# An antibody Fv against a Streptomyces glutaredoxin domain

This site asks a binder to handle charge and grease together. It mixes arginines and acidic side chains with small hydrophobic patches, and runs from helices into a tail rich in proline, arginine and tryptophan. Any polar group that the binder covers gives up water and needs a partner in exchange.

The target is a glutaredoxin domain-containing protein from Streptomyces: MPAPVRPDPAKVQMYWRPGCPYCAMLRRQLRRTGLSYEPVDIWKDQSGAAYVRSVNNGNETVPTVAVAGHPLTNPSARQVLEAVQRHAPHLLPETAPADAARRWRPRWPWRRTR

The starting design is an antibody Fv: VH: QVQLQESGPGLVKPSETLSLTCTVSGGSIDTDDYYFGWIRQPPGKGLEWIGSIYGIGFALYNPSLKSRVTISVDTSKNQFSLKMNSMTAADTAVYYCARLLSEEGEETGRLIYYGFGYWGQGTLVTVSS VL: QSALTQPPSVSGAPGQRVAISCTGSSANIGAGYSVHWYQQLPRTAPKLLIYGNSNRPSGVPDRFSGSQSGTSASLVITGLQPEDEADYFCQSRDGAIAGWVFGTGTKVTVL

Folding the sequences together gives this model.
């Protein structure tokens, strides 16, 4: 069996699977915060699945979020942001560089301002 | 159209706690996950960011004020609030609630935040014995 | 505590050009965060004037323009009019405080 892949200490990683309703809910909430994260599909990534089992008492409980290597099992978006503030504050959305608007890019015909 | 309205007492005694509420209309804090802030302005002076809160209830604070400030959301009343302990005369200011201008990012659908595009009218809070 | 530095005042006659500087640091403007500008007319709330360094919201005249370079930004008003007499504030995100910083403010006087 492959060894668990250690989470990247510079990232937020969300371990998920297809058809997981809690994963879909967390993704929607995190998108609205502007937090950037790396999704890891545990059905495709055996080492990711092994990591999830290693932090969940042998269970493949998803969503599982690693914030700079610190695991959260089935967290809310608030709990994820609290962990980011604690362990990797440079990843908070308010401190990240603005995206494409600050890079010279063509105008998008469907952009919505909120 | 989203609108913001501050409410609370205009006079606070020294050492007491300020409590302000911002009522949001024309949108839902719960379903729209907006980003809100509190900003203050002493008379004749500049703007100071106090803190911000996502609609999900996560708050960030100006480090110079963090020890005595709490920002919270009440989704059932469509309101967010500011509490500031240990008020002094130096805290006399107009207090504004505000909402960030944002848009969805083209590649991810992730929100991108700009400046505060929506402001309440402001409420003067005087700290006096 | 940290603030973006602006001149306390600038003045000009009607029709003239004025420029307002906004000087930051490597923690804010120098880190690549956008600069936003606000106009505050007397006894009113601030109004977003420029966002994302150079974009004007609907209803802001094109005589207002913004730019950013290095750790600094600039707001330029051309064709200065009496109604432009107001306080102007710049703003950026700041990575050191995980939040927002405002400029010290500039009073524009129309002579």
């Amino acid at each position: 069996m492959p060894a668990p892949v250690r989470p990247d200490p510079a990232k937020v990683q969300m371990y998920w699977r297809p058809g997981c309703p809690y994963c879909a809910m967390l993704r929607r909430q995190l998108r609205r915060t502007g937090l950037s994260y790396e999704p890891v599909d545990i059905w495709k990534d055996q080492s990711g699945a092994a990591y999830v089992r290693s932090v969940n008492n042998g269970n493949e409980t998803v969503p599982t979020v690693a914030v700079a290597g610190h695991p959260l099992t089935n967290p809310s978006a608030r709990q994820v942001l609290e962990a980011v503030q604690r362990h990797a504050p440079h990843l908070l959305p308010e401190t990240a560089p603005a995206d494409a608007a600050r890079r010279w890019r063509p105008r998008w015909p469907w952009r919505r301002t909120r | 159209q989203v609108q913001l309205q501050e409410s609370g007492p205009g006079l606070v005694k020294p050492s007491e706690t300020l409590s302000l509420t911002c009522t949001v209309s024309g949108g839902s804090i719960d379903t729209d996950d907006y980003y809100f802030g509190w900003i203050r302005q002493p008379p004749g002076k500049g703007l100071e960011w106090i803190g911000s809160i996502y609609g999900i209830g996560f708050a960030l604070y100006n480090p110079s004020l963090k020890s005595r400030v709490t920002i919270s959301v009440d989704t059932s009343k469509n309101q967010f609030s500011l509490k500031m302990n240990s008020m002094t005369a130096a805290d006399t200011a107009v207090y504004y609630c505000a909402r960030l201008l944002s848009e969805e990012g083209e590649e991810t659908g992730r929100l991108i935040y700009y400046g505060f595009g929506y402001w309440g009218q402001g409420t003067l809070v005087t700290v006096s014995s | 505590q940290s603030a973006l530095t602006q001149p306390p005042s600038v003045s000009g006659a009607p029709g003239q050009r004025v420029a307002i500087s906004c000087t930051g640091s490597s923690a804010n403007i120098g880190a690549g965060y956008s600069v936003h500008w606000y106009q505050q007319l007397p006894r009113t709330a601030p109004k977003l004037l420029i966002y994302g360094n150079s974009n004007r919201p609907s209803g802001v005249p094109d005589r207002f323009s913004g730019s950013q370079s290095g750790t600094s930004a600039s707001l330029v008003i051309t064709g200065l009019q009496p109604e432009d007499e107001a306080d102007y504030f710049c703003q950026s995100r700041d990575g050191a405080i995980a939040g927002w910083v405002f400029g010290t403010g500039t009073k524009v006087t129309v002579l």

Numbering is sequential along each chain. Every structure and binding outcome here comes from computation, and none from measurement. Each trial mutates the incumbent, the best design so far, and is compared with it.

## CDR-H3 and its neighbouring loops

Trial 1 is heavy-chain Tyr35→Ile + Gly105→Asp + Tyr113→Phe. Tyr35 lies against target Glu94 and hydrogen-bonds to it, Gly105 has no lasting contact, and Tyr113 rests on target Thr33 while bonding to the backbone of Arg32. In predicted binding, the combination improves on the starting design and becomes the incumbent.

Ile35 and Phe113 keep the packing without the hydrogen bonds, and Asp105 grazes target Arg102. Both hydroxyls seem dispensable here, and an acid may suit the basic tail, but the contacts do not clearly explain the gain.

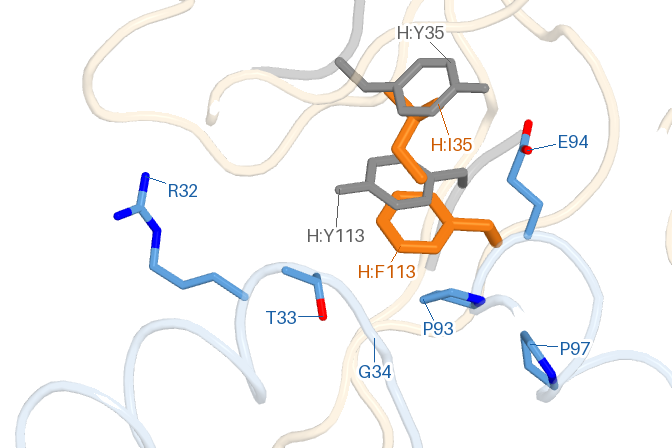
Heavy-chain Tyr113→Phe and Tyr35→Ile near target Arg32, Thr33 and Glu94, with old side chains gray, new ones orange and target residues blue. In every panel, a dashed line is a polar contact in that particular model; some don't hold up in repeat predictions, and the text doesn't count them.

Trial 2 is heavy-chain Glu106→Ile + light-chain Tyr33→Leu. In the incumbent, Glu106 only brushes target Arg102, and Tyr33 rests on target Thr95. The predicted verdict is an improved binder, and both mutations carry forward.

The pose shifts, with Ile106 settling against target Arg111 and Leu33 still on Thr95. Arginine has a hydrocarbon stem, which may offer isoleucine more than the glutamate gained from its marginal contact. The mutations' separate shares are unknown.

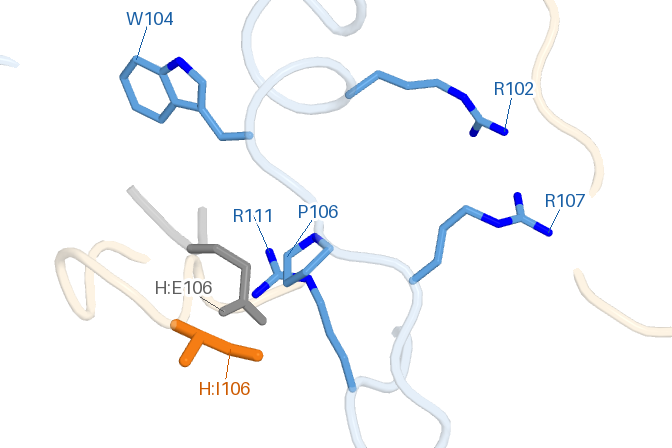
Heavy-chain Glu106→Ile near target Arg102, Trp104 and Arg111.

Trial 3 is heavy-chain Ile56→Val, at a CDR-H2 position that touches target Ala77 and Arg78. With this mutation, the binder is predicted to hold the target more firmly, and the variant takes over as incumbent.

Val56 touches only Arg78. Farther off, heavy-chain Glu103 gains a salt bridge to target Arg111, Glu104 a backbone bond with target Arg112, and Ile106 a contact with target Trp110. Removing one methylene may let the Fv seat more comfortably against the helix.

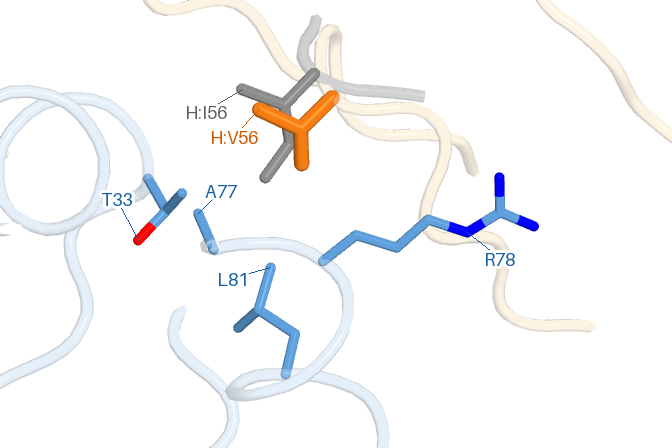
Heavy-chain Ile56→Val beside target Ala77, Arg78 and Leu81.

Trial 4 is heavy-chain Ile112→Gln + Phe113→His. Ile112 lies on target Ala96, while Phe113 contacts target Glu94 and pairs its backbone with that of Ala96. The pair is expected to strengthen the complex, and it joins the incumbent.

In a shifted pose, Gln112 rests on target Ala98 and His113 hydrogen-bonds to the backbone of target Arg32 and Thr33. Heavy-chain Arg110 gains a salt bridge to target Asp99, although several contacts with the end of the tail disappear. A compact polar ring plausibly suits the exposed backbone at this helix end, but neither mutation is tested alone.

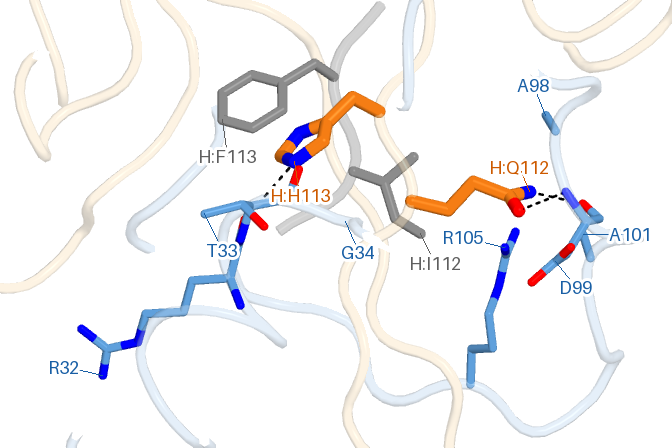
Heavy-chain Phe113→His and Ile112→Gln near target Arg32, Thr33 and Ala98.

## CDR-H1, CDR-H2 and the base of CDR-H3

Trial 5 is heavy-chain Asp30→Ser + Thr31→Ser, at CDR-H1 positions that make no consistent contact with the target. The predicted outcome is essentially no change in affinity, so the incumbent stays.

Neither serine engages the target. A few contacts lapse elsewhere, including heavy-chain Asp33 on target Arg32, at no evident cost. These positions probably face mostly solvent.

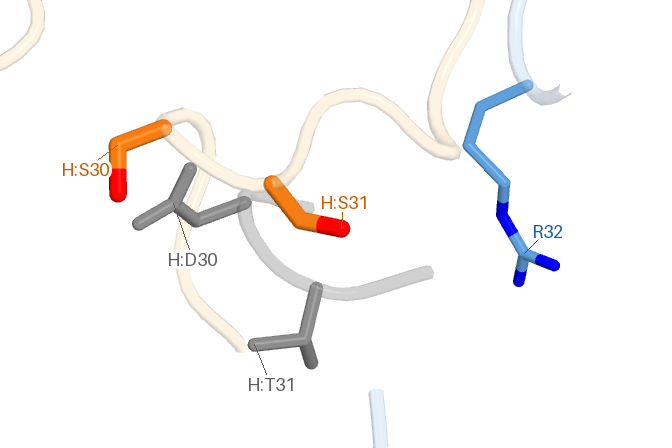
Heavy-chain Asp30→Ser and Thr31→Ser, shown with target Arg32.

Trial 6 is heavy-chain Thr31→Ser + Val56→Ile. Thr31 is clear of the target, and Val56 leans on target Arg78. In modelled binding, this is a step backward from the incumbent and is not kept.

Ser31 stays clear, while Ile56 adds a contact with target Ala77. Because Ser31 appeared harmless in trial 5 and valine was favored in trial 3, the isoleucine is the likelier cause.

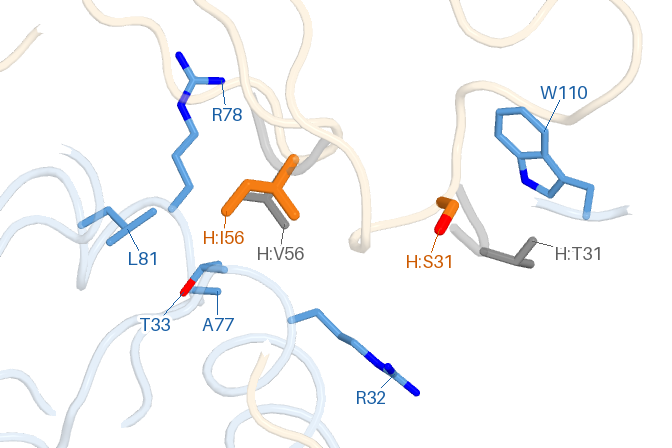
Heavy-chain Val56→Ile and Thr31→Ser, with target Arg32, Ala77 and Arg78.

Trial 7 is heavy-chain Gln112→Arg, replacing a side chain that rests on target Ala98. The computed verdict is an impaired binder, and glutamine stays.

Arg112 reaches target Ala98, Asp99 and Trp104 and bonds to the backbone of Pro97. Meanwhile, heavy-chain Arg110 loses its bond to the target Gly34 backbone, and light-chain Leu33 leaves Pro97. The long cation may win its contacts at its neighbours' expense, and it adds positive charge near an already basic tail.

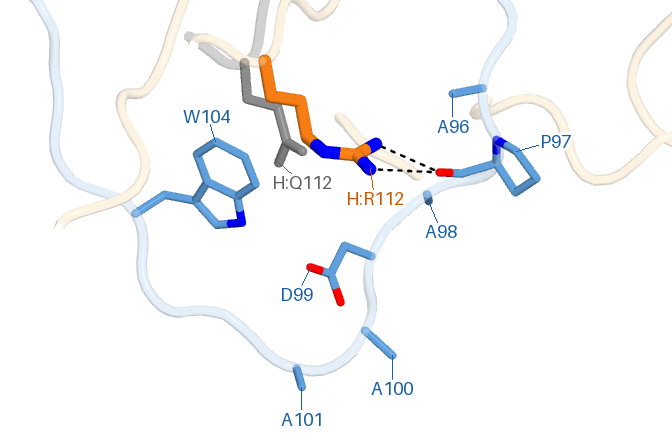
Heavy-chain Gln112→Arg beside target Pro97, Ala98, Asp99 and Trp104.

Trial 8 is heavy-chain Val56→Ile + Leu111→Arg + His113→Phe. Val56 touches target Arg78, Leu111 lies on target Arg32 and pairs with the Arg31 backbone, and His113 bonds to the backbone of target Arg32 and Thr33. With these mutations, the binder is predicted to hold the target far less firmly, and they are discarded.

The pose moves, and Ile56 again reaches Ala77. Arg111 keeps the backbone pairing but loses the packing, and Phe113 only skims the helix end. Lost hydrogen bonds and a cation placed among target arginines are both plausible costs.

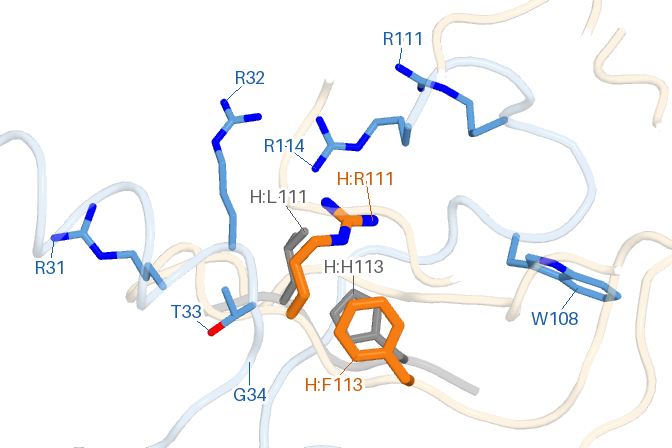
Heavy-chain Leu111→Arg and His113→Phe near target Arg31, Arg32 and Thr33.

Trial 9 is heavy-chain Gly57→Gln + Thr108→Gln. Gly57 sits at the margin of target Arg78, and Thr108 hydrogen-bonds through its backbone to target Arg31. The pair is expected to weaken the complex greatly, leaving the incumbent in place.

The variant has no reliable predicted pose, so contacts cannot explain the result. Glycine permits turns that other residues resist, and CDR-H2 may need one here, though Gln108 could equally be responsible.

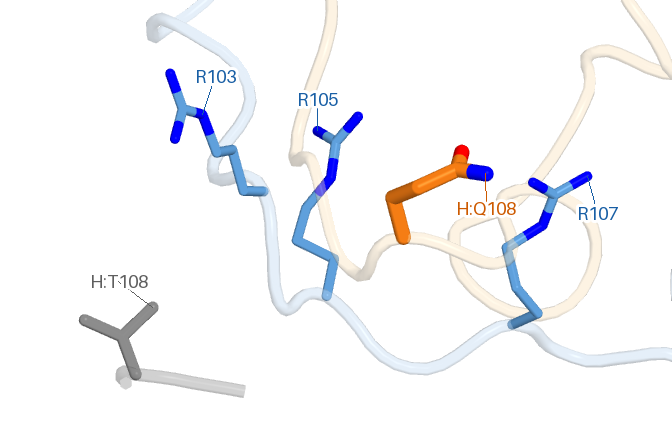
Heavy-chain Thr108→Gln laid onto the incumbent's pose, near target Arg103, Arg105 and Arg107.

## The helical face and its rim

Trial 10 is heavy-chain Val56→Ile alone, at the contact with target Arg78. The predicted outcome is a loss of affinity, so valine remains.

Ile56 adds target Ala77 once more, but heavy-chain Tyr54 loses both its packing and its hydrogen bond with target Glu94. Together with trial 3, this isolates a preference for valine. The extra bulk may nudge CDR-H2 away from a more valuable contact.

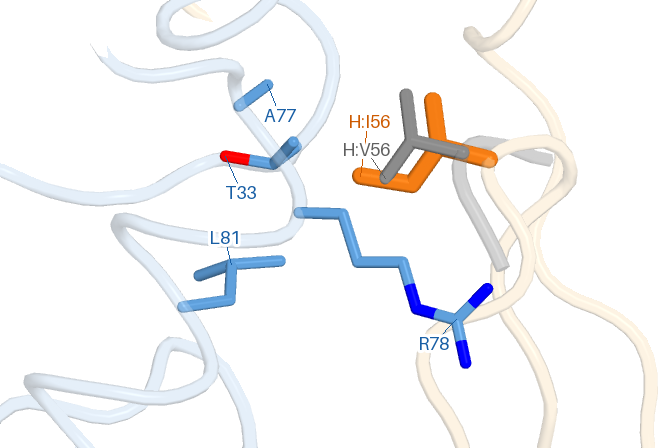
Heavy-chain Val56→Ile beside target Thr33, Ala77 and Arg78.

Trial 11 is heavy-chain Asp32→Glu + Phe58→Leu. Asp32 hardly reaches target Arg32, whereas Phe58 spreads across target Leu81, Glu82, Gln85 and Leu92. In predicted binding, this is a large step backward and is set aside.

Glu32 forms a salt bridge with Arg32, but heavy-chain His113 loses its bond to that residue's backbone. Leu58 covers only Leu81 and Glu82. Incomplete coverage of this patch is a likely cost, although the glutamate may contribute.

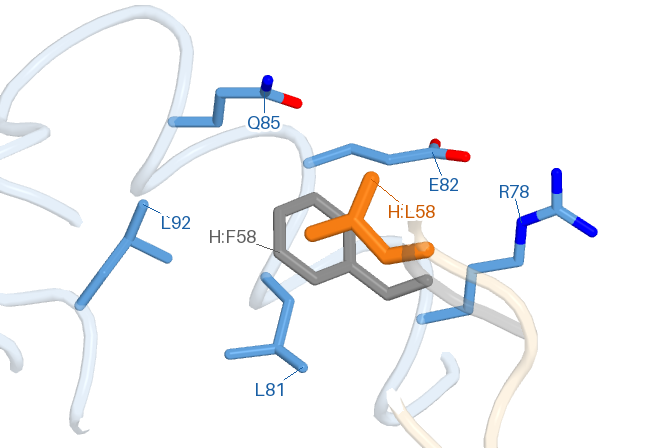
Heavy-chain Phe58→Leu against target Leu81, Glu82, Gln85 and Leu92.

Trial 12 is heavy-chain Tyr54→Gln. The tyrosine lies against target Thr33, Leu81 and Glu94, and hydrogen-bonds to Glu94. The predicted verdict is a severely impaired binder, and tyrosine is retained.

Gln54 contacts only Thr33, bonding to its backbone, and heavy-chain His113 loses its bond to target Arg32. Heavy-chain Ser52 picks up a hydrogen bond to Glu94, which evidently does not compensate. The ring probably matters because it fills the space between separate target segments while presenting a hydroxyl to the acid.

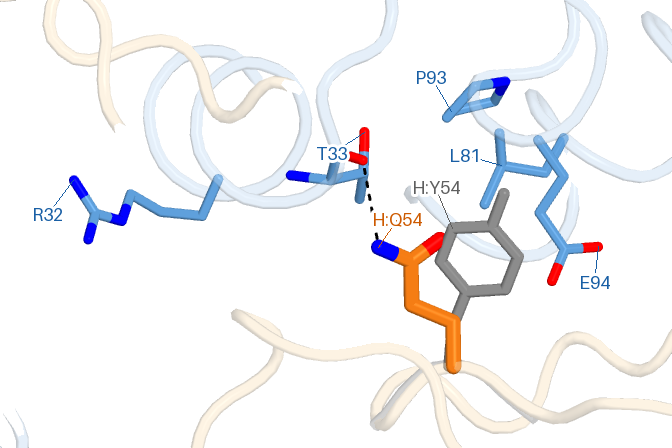
Heavy-chain Tyr54→Gln among target Thr33, Leu81 and Glu94.

Trial 13 is heavy-chain Asp32→Gly + Phe58→Asn, altering the faint contact with target Arg32 and the ring that covers target Leu81 and Leu92. With this pair, the binder is modelled as holding the target far more weakly, and the incumbent stands.

No dependable pose emerges. A small amide would be a poor cover for leucines, and glycine might loosen CDR-H1, but both explanations rest on general chemistry alone.

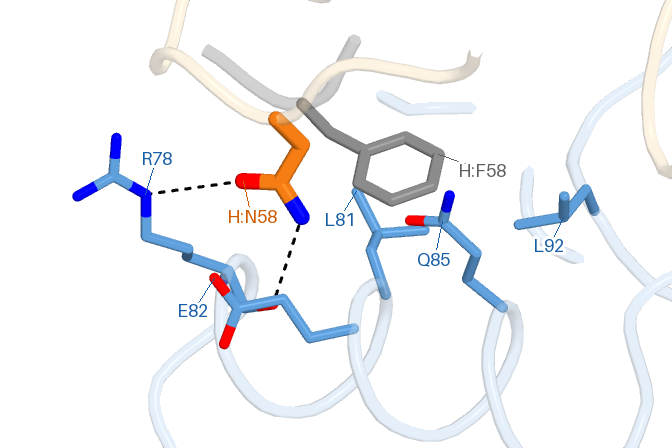
Heavy-chain Phe58→Asn with target Leu81, Gln85 and Leu92.

## The loops around the helix end and the tail

Trial 14 is heavy-chain Leu111→Arg + Gln112→Arg + His113→Phe. The original residues contact target Arg31 and Arg32, Ala98, and the Arg32 and Thr33 backbone, respectively. The set is expected to weaken the complex sharply and is not adopted.

In the altered pose, heavy-chain Arg111 comes close to the like charge of target Arg107, Arg112 lies on target Ala96 and Trp104, and Phe113 touches Thr33 without bonding. The salt bridge from heavy-chain Arg110 to target Asp99 breaks. As in trials 7 and 8, added positive charge may be part of the problem.

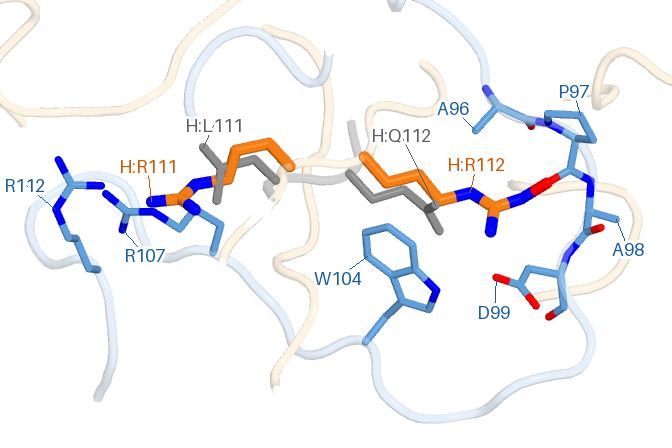
Heavy-chain Leu111→Arg and Gln112→Arg near target Ala96, Trp104 and Arg107.

Trial 15 is heavy-chain Arg110→Ser + Tyr114→His. Arg110 contacts target Arg31 and Gly34, bonds to the Gly34 backbone and forms the salt bridge with Asp99. Tyr114 makes no persistent contact. The predicted outcome is a loss of affinity, and neither mutation is kept.

Ser110 merely grazes target Arg31, Arg102 and Trp104, and His114 remains unengaged. The missing arginine is the likelier cause, since its charge had a specific partner that serine cannot reach.

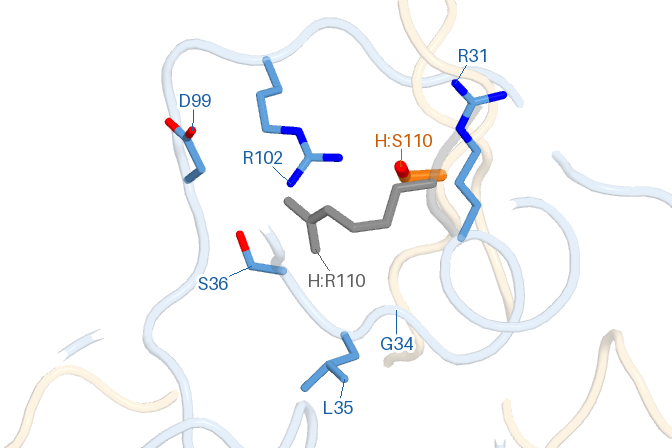
Heavy-chain Arg110→Ser near target Arg31, Gly34 and Asp99.

Trial 16 is heavy-chain Phe58→Trp + Ser102→Asp. Phe58 covers the patch around target Leu81 and Leu92, and Ser102 has no regular partner. In computed binding, the variant falls far behind the incumbent and is dropped.

Trp58 covers the same patch and bonds to target Glu82, while Asp102 forms a salt bridge with target Arg107. However, the pose shifts, and heavy-chain Tyr54 and Leu60 both lose target Glu94. Either the larger ring or the new charge pair may pull the Fv out of register.

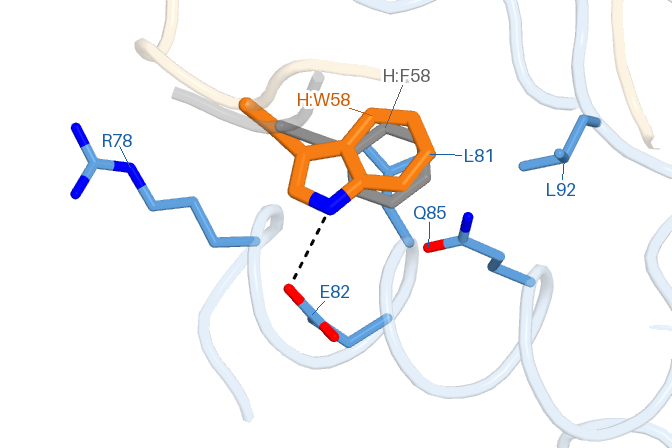
Heavy-chain Phe58→Trp against target Leu81, Glu82, Gln85 and Leu92.

Trial 17 is heavy-chain Gly57→Asp + Asp105→Glu + light-chain Leu33→Thr. Gly57 borders target Arg78, Asp105 forms a salt bridge with target Arg102, and Leu33 lies along target Thr95, Ala96 and Pro97. The predicted verdict is a greatly impaired binder, so the incumbent is unchanged.

No trustworthy pose is available to explain this. Trial 9 also replaced Gly57 and lost its pose, which casts suspicion on that position, although a longer acid or a smaller light-chain side chain could matter too.

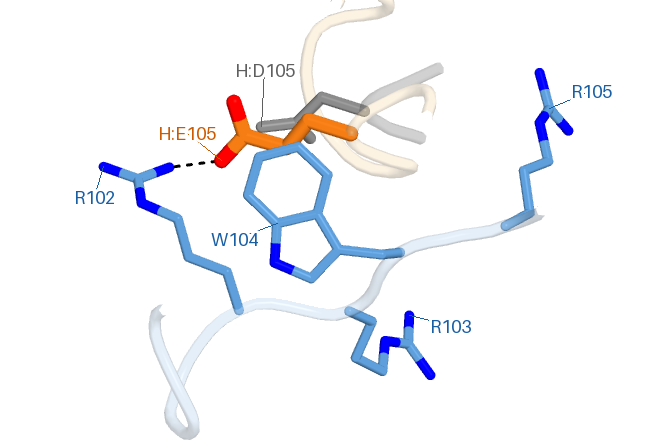
Heavy-chain Asp105→Glu near target Arg102, Trp104 and Arg105.

## The whole interface

The best design overall comes from trial 4: VH: QVQLQESGPGLVKPSETLSLTCTVSGGSIDTDDYIFGWIRQPPGKGLEWIGSIYGVGFALYNPSLKSRVTISVDTSKNQFSLKMNSMTAADTAVYYCARLLSEEDIETGRLQHYGFGYWGQGTLVTVSS VL: QSALTQPPSVSGAPGQRVAISCTGSSANIGAGLSVHWYQQLPRTAPKLLIYGNSNRPSGVPDRFSGSQSGTSASLVITGLQPEDEADYFCQSRDGAIAGWVFGTGTKVTVL

Relative to the start, it carries heavy-chain Tyr35→Ile + Ile56→Val + Gly105→Asp + Glu106→Ile + Ile112→Gln + Tyr113→His + light-chain Tyr33→Leu. It is predicted to bind far better, with moderate confidence in the modelled interface.

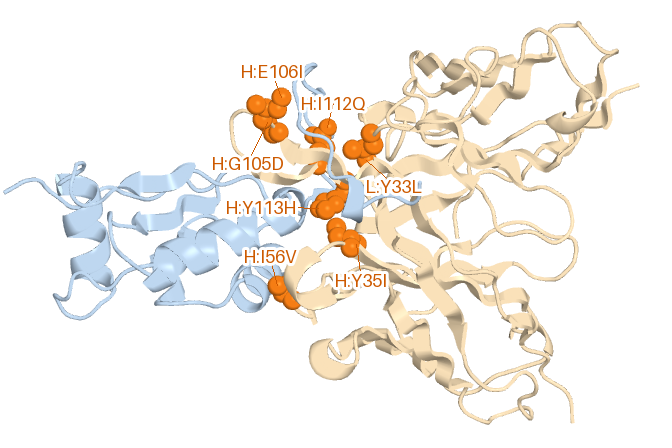
The final complex, with the target pale blue, the binder pale orange and side chains that differ from the start as orange spheres.

On the helical face, the predictions favor a closely fitted CDR-H2. Single mutations support heavy-chain Tyr54 spanning target Thr33, Leu81 and Glu94, and the compact Val56 beside target Arg78. Combined mutations suggest keeping heavy-chain Gly57, and keeping Phe58 over target Leu81 and Leu92, where smaller, polar and larger replacements all appear in poorer designs.

At target Arg31 to Gly34, the favored design supplies backbone hydrogen bonds through heavy-chain Arg110, Leu111 and His113, with Arg110 also pairing with target Asp99. Along the tail, it places light-chain Leu33 on target Thr95 to Pro97, neutral heavy-chain Gln112 on target Ala98, and the acids of heavy-chain Asp105 and Glu107 at target Arg102. Tail contacts vary between poses and are less certain.

The predictions argue against arginine at heavy-chain position 112 and probably 111, extra bulk at 56, and trading the ring at 54 for an amide. Above all, they disfavor new contacts that come at the cost of the hold on target Glu94 or on the backbone from Arg32 to Gly34.